# Mutating a minibinder against a Limosilactobacillus reuteri C40 peptidase

The target is a C40 family peptidase from Limosilactobacillus reuteri, possibly a single domain of a larger protein. The site is a surface of loops and strands with a short helical stretch, approached by a 63-residue minibinder. Structures and effects on binding are all computed estimates, presumably reasonable, and none has been measured.

Target sequence: MTFRDQNNKVYYFDNSGVMYQNKWYYNWGHSYYFKSDGTRATNETLIIDGTSYYFDNEGIAHSNKASQVVSIAKQPVMPYVWGAIGPNSFDCSGLVQYVYRQVGISLSRTTYQQEYQGKAVSLNSLQPGDLLFWGNYGNAYHVAIYIGDGNFIQAPTKGQNVKITNIKYYHPTFARRIL

Starting binder sequence: QLFDFEPDENPDEPFDAYRLFRRQKGLPPVAAFGDPDVPMTLALQRAFDDFYPLARAEYRRRR

The binder's first helix lies near target Thr157 and Lys158, its central loop passes Tyr169 and Tyr170, and its second helix runs along Tyr141. Residues numbered 80 or higher belong to the target, and all mutations are in the binder. Each variant is compared with the parent sequence, the best design up to that point.

## E13V/D49K

Predicted binding strength for the E13V/D49K variant is lower than for the parent sequence. Loop residue Glu13 hydrogen-bonds to target Tyr80 and rests against Trp82, while Asp49 in the second helix hydrogen-bonds to Tyr141 and Thr173. Neither new side chain can accept a hydrogen bond, which may matter, but the variant has no reliable pose to inspect.

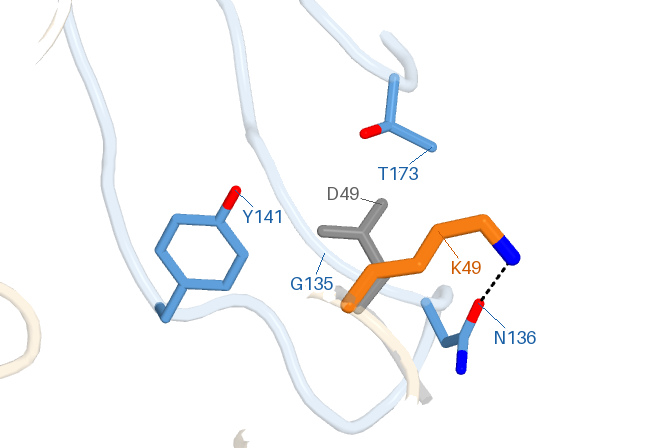
D49K near target Gly135, Asn136, Tyr141 and Thr173, with the old side chain gray, the new one orange and target residues blue. The close-ups each come from a single predicted structure, whose polar contacts are dashed; the discussion ignores those that don't recur across predictions.

## F33P

Modelled binding after F33P remains comparable, and the parent stays. In the central loop, Phe33 lies against target Tyr141 and Tyr170; proline reaches only Tyr170. A new backbone hydrogen bond from binder Asp8 to Lys158 may offset this, and contact with Gln160 shifts from Ala31 to Ala32.

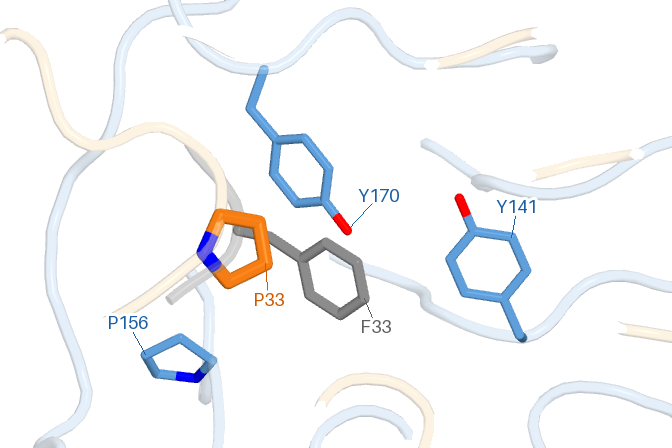
F33P beside target Tyr141, Pro156 and Tyr170.

## F15D/A32L

Under F15D/A32L, interaction with the target is predicted to be favoured, and this variant becomes the parent. In the first helix, Asp15 hydrogen-bonds to target Thr157, where phenylalanine only packed. Loop residue Ala32 hardly reaches Gln160, whereas the larger Leu32 sits against Tyr141, and Phe33 now also meets His142. Either mutation could outweigh the lost Ala31–Gln160 and Arg56–Tyr112 contacts.

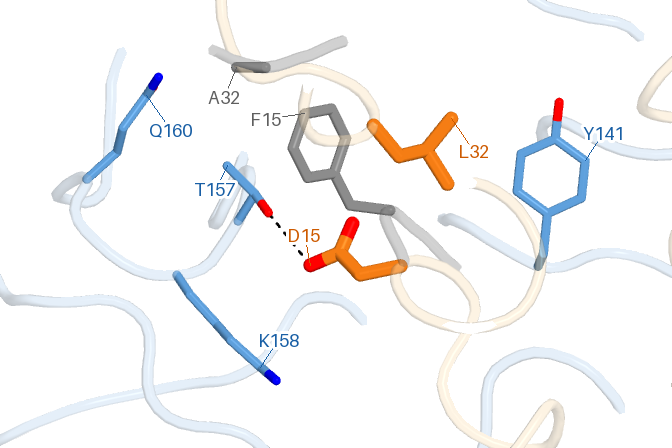
F15D/A32L with target Tyr141, Thr157, Lys158 and Gln160.

## F33L/F48L

The F33L/F48L variant is expected to bind far less strongly than the parent, and its placement is uncertain. Phe33 nestles among target Tyr141, His142, Pro156 and Tyr170, and Phe48 meets Tyr141 from the second helix. Leucine is also hydrophobic but probably cannot match a broad, flat ring against these aromatics.

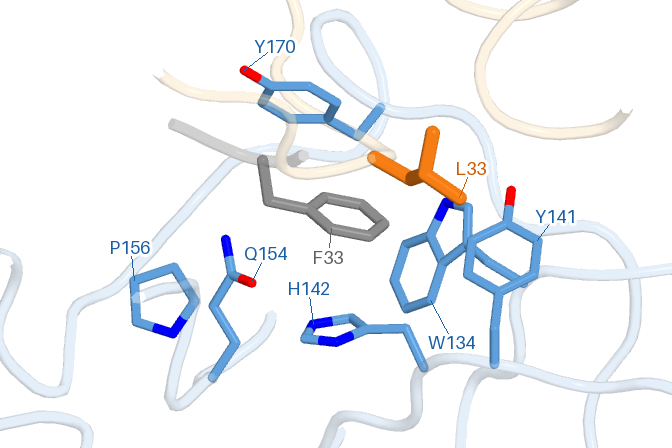
F33L laid onto the parent's pose, near target Trp134, Tyr141, His142, Pro156 and Tyr170.

## D12L/F33Y

Introduced into the parent, D12L/F33Y produces a predicted loss in binding. Loop position 12 only grazes target Trp82 with either side chain. Tyr33 keeps Pro156 but leaves Tyr141, His142 and Tyr170, instead touching Thr157 and hydrogen-bonding to Gln160. The hydroxyl may draw the ring out of its aromatic niche, although Leu12 cannot be ruled out as a cause.

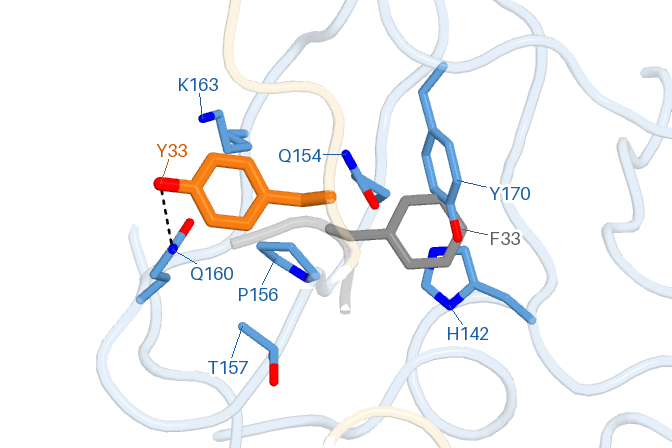
F33Y among target His142, Pro156, Thr157, Gln160 and Tyr170.

## D49Y/P53N

Binding-wise, the D49Y/P53N variant is severely impaired in the prediction, with no dependable pose. In the parent's second helix, Asp49 fits against target Gly135 and hydrogen-bonds to Tyr141, while Pro53 rests on Asn139. Tyrosine may be too bulky here, and removing proline may alter the helix's shape.

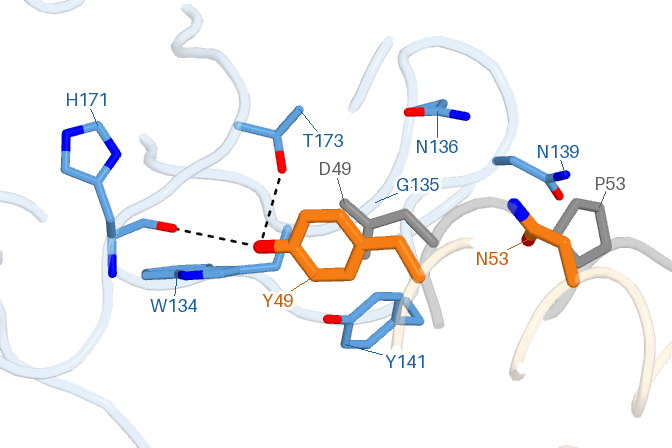
D49Y/P53N near target Gly135, Asn136, Asn139, Tyr141 and Thr173.

## E13L/P36L

Computed binding strength for E13L/P36L falls below that of the parent, and the pose is unresolved. Glu13 only brushes target Trp82 and Lys158, while Pro36 in the central loop leans on Tyr169. Losing proline might loosen that loop, but these modest contacts do not settle the cause.

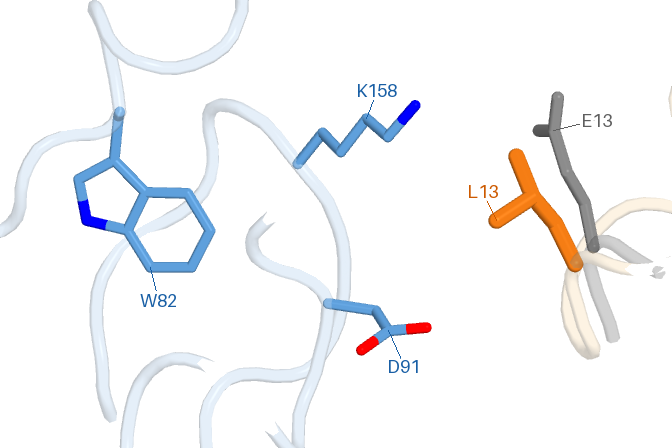
E13L near target Trp82, Asp91 and Lys158.

## D15Q/D49H

Predicted binding after D15Q/D49H stays level with the parent, which is retained. Gln15 gives up aspartate's hydrogen bond to target Thr157, suggesting that this bond is dispensable. His49 preserves both the fit against Gly135 and the hydrogen bond to Tyr141, so a negative charge appears unnecessary there.

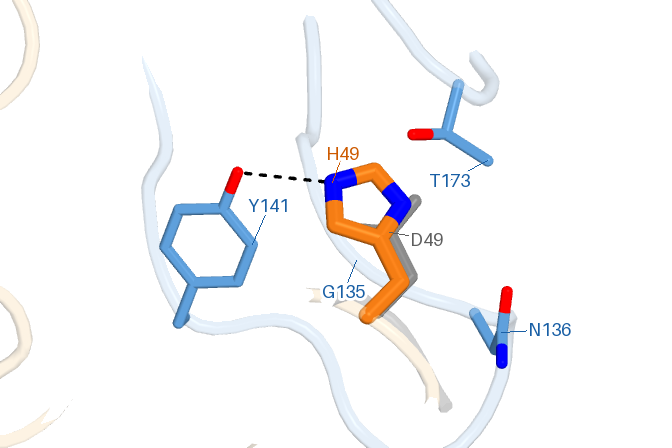
D49H with target Gly135, Asn136, Tyr141 and Thr173.

## L42K/D49N

With L42K/D49N, the modelled interaction is favoured, and both mutations carry forward. In the second helix, Lys42 lies against target His171 as leucine did, plausibly through its hydrocarbon stem. Asn49, able to both donate and accept, hydrogen-bonds to Thr173 as well as Tyr141. Binder Pro39 also settles onto Tyr169. Neither mutation can be credited alone.

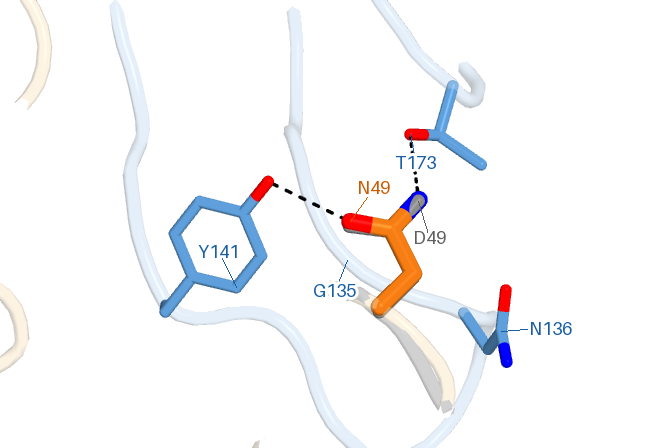
D49N with target Gly135, Asn136, Tyr141 and Thr173.

## E13L/D50R

The E13L/D50R variant is predicted to bind about as strongly as the parent and is not kept. Leu13 contacts target Trp82 just as glutamate does. In the second helix, Arg50 loses aspartate's hydrogen bond to Asn136 and scarcely touches it. Both positions seem tolerant, which points tentatively to P36L for the earlier E13L/P36L loss.

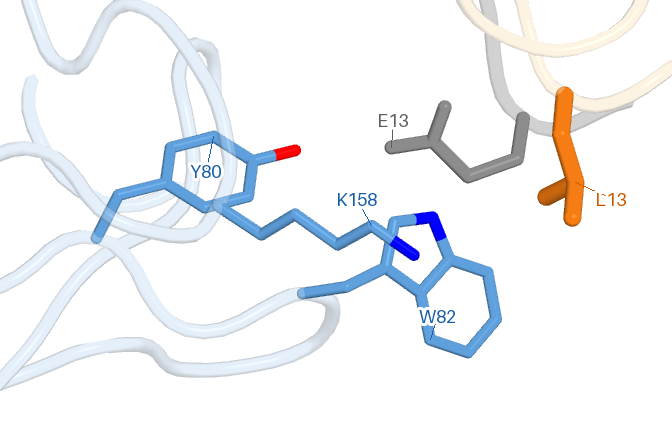
E13L beside target Tyr80, Trp82 and Lys158.

## F48R/D50N

Introducing F48R/D50N produces a large loss in computed binding and leaves no trustworthy pose. Phe48 packs against target Tyr141, and Asp50 hydrogen-bonds to Asn136. Since the previous variant loses that bond without apparent cost, replacing the ring with charged, flexible arginine is the likelier cause.

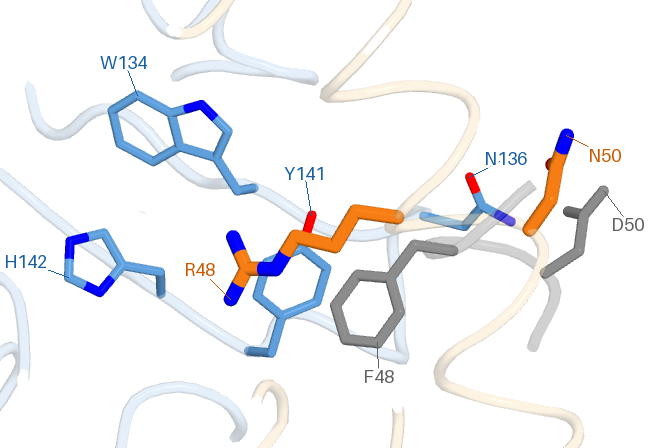
F48R/D50N laid onto the parent's pose, with target Trp134, Asn136, Tyr141 and His142.

## F48L/N49T

For binding, the F48L/N49T variant is predicted to be greatly impaired, and it cannot be placed reliably. Both mutated residues face target Tyr141. Leucine removes the aromatic ring, while short, branched threonine may miss asparagine's hydrogen bonds to Tyr141 and Thr173 and suits helices poorly.

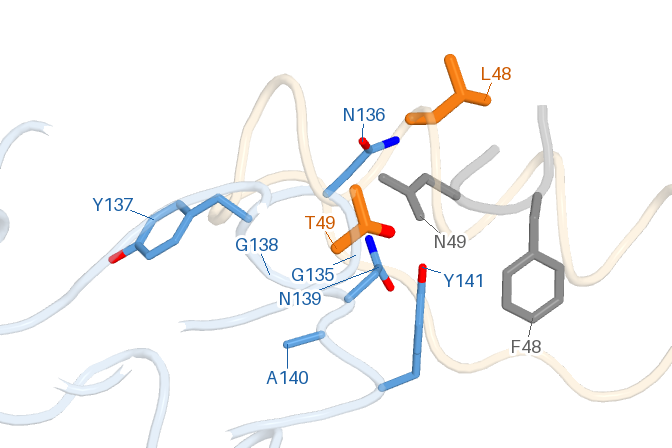
F48L/N49T laid onto the parent's pose, beside the target stretch from Gly135 to Tyr141.

## P36E

Predicted binding strength for P36E is higher than for the parent, which it replaces. Pro36 by now only skims target Tyr169 and Tyr170. Glutamate packs against Tyr169 and Thr165 and hydrogen-bonds to the latter, while binder Ala31 picks up Thr157. This single mutation suggests that reach and a polar tip serve better here than proline's rigidity.

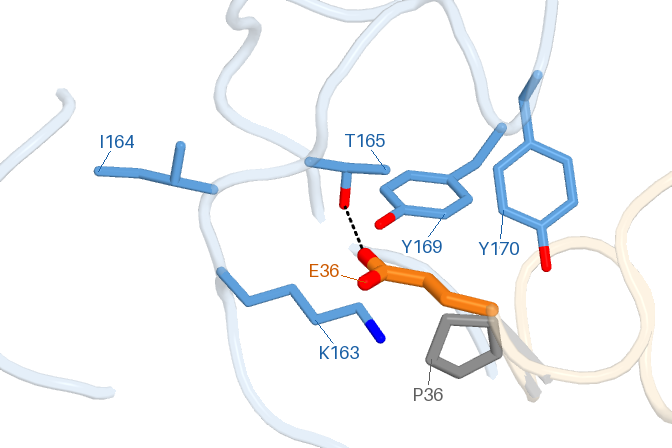
P36E near target Lys163, Thr165, Tyr169 and Tyr170.

## V38N/M40R

Modelled binding improves after V38N/M40R, making this the new parent. In the central loop, Val38 barely meets target Tyr170, and Asn38 has no lasting contact. Arg40 keeps methionine's packing on Tyr170 and adds a hydrogen bond between its backbone and that of Tyr169. Ala31 leaves Thr157, but Glu36 gains Tyr170 and the Asn49 backbone bonds to Asn136. The pair may seat the loop better.

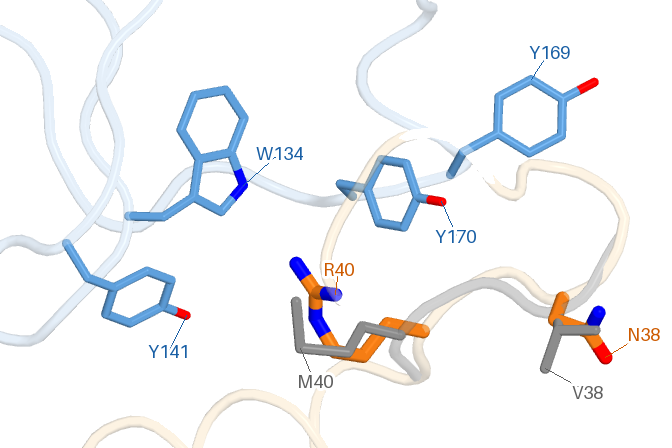
V38N/M40R with target Trp134, Tyr141, Tyr169 and Tyr170.

## E13D/R62Q

Under E13D/R62Q, the interaction is expected to be essentially unaffected, so the parent stands. Asp13 trades glutamate's packing on target Trp82 for a salt bridge to Lys158, apparently an even exchange. Position 62, at the end of the second helix, stays clear of the target with either residue.

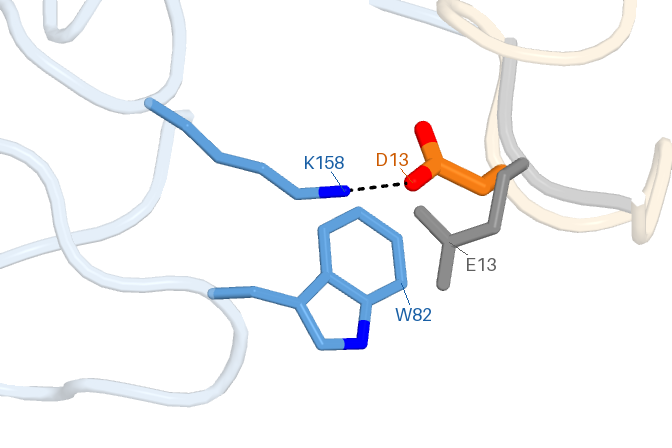
E13D near target Trp82 and Lys158.

## E36P/R40M

The E36P/R40M variant is predicted to bind far less strongly than the parent, with no convincing pose. Restoring these starting residues removes Glu36's hydrogen bond to target Thr165 and the salt bridge it now makes with Lys163, along with Arg40 at Tyr170. Earlier parents hold a pose with Pro36 and Met40, so the retained Asn38 may suit them poorly.

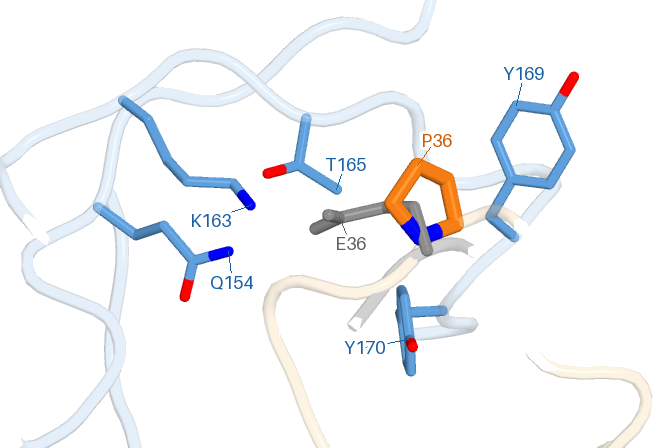
E36P near target Gln154, Lys163, Thr165, Tyr169 and Tyr170.

## E36I/R40Q

Placed in the parent, E36I/R40Q produces a loss in predicted binding. Ile36 still touches target Tyr169 but cannot make glutamate's polar links to Lys163 and Thr165. Gln40 hardly reaches Tyr169 or Tyr170, and the backbone hydrogen bonds from positions 40 and 49 disappear. A new salt bridge from binder Glu13 to Lys158 apparently does not compensate.

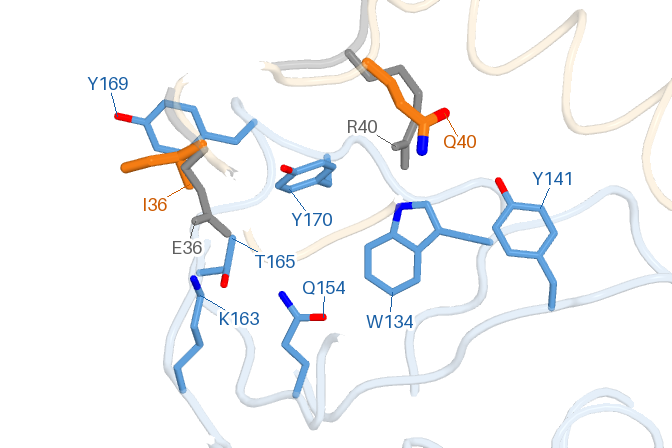
E36I/R40Q with target Lys163, Thr165, Tyr169 and Tyr170.

## R40K/F48A

In computed binding, the R40K/F48A variant is severely impaired, and its pose is undetermined. Lysine keeps the charge of Arg40 but lacks the flat guanidinium group that could suit target Tyr170. Alanine removes the ring that Phe48 sets against Tyr141. Every variant lacking Phe48 fares much worse, though each also carries another mutation.

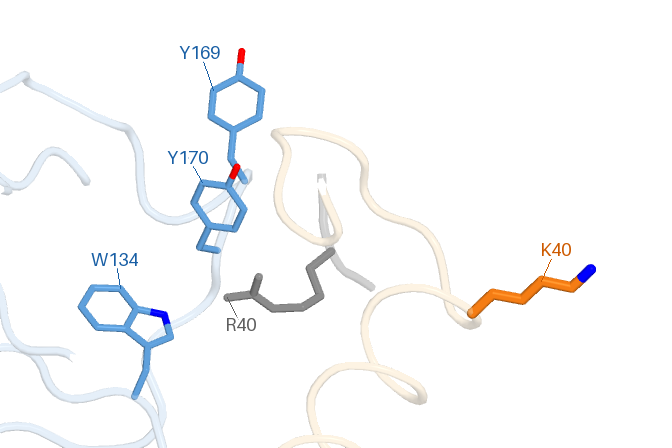
R40K laid onto the parent's pose, near target Trp134, Tyr169 and Tyr170.

## The resulting design and what the target prefers

The best design is the V38N/M40R variant, which carries F15D/A32L/P36E/V38N/M40R/L42K/D49N relative to the start. Its predicted binding is far better than the starting binder's, and its interface is modelled with confidence.

Final binder sequence: QLFDFEPDENPDEPDDAYRLFRRQKGLPPVALFGDEDNPRTKALQRAFNDFYPLARAEYRRRR

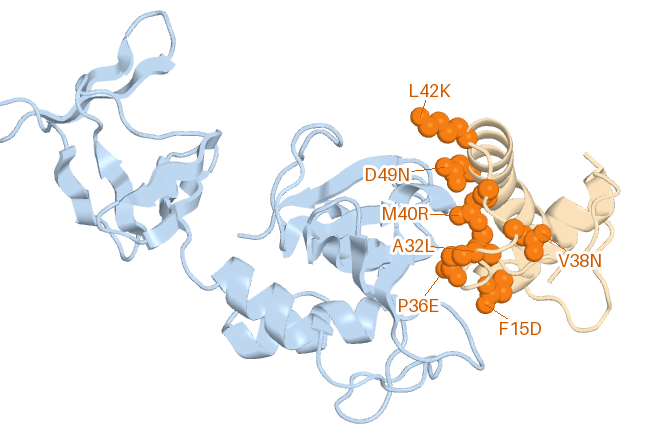
The whole final complex, with the target pale blue, the binder pale orange and side chains that differ from the start as orange spheres.

The predictions favour hydrophobic cover for target Tyr141, supplied by binder Pro14, Leu32, Phe33, Phe48 and Tyr52. Phenylalanine at 48 appears the hardest to replace. At 33, phenylalanine also reaches Trp134, His142, Pro156 and Tyr170, although proline is tolerated in the starting design.

In the central loop, they favour glutamate at 36, facing target Lys163 and Thr165, and arginine at 40 against Tyr170, introduced together with Asn38. Backbone hydrogen bonds from Gly34, Asp35 and Arg40 further tie this loop to the target. Position 49 suits a compact hydrogen-bonding residue such as asparagine for Tyr141 and Thr173, while 13, 15, 50 and 62 allow some variety.

The changes to avoid, all inferred from paired mutations, are losing the ring at 48, leucine or tyrosine at 33, aliphatic residues at 36, and lysine, tyrosine or threonine at 49.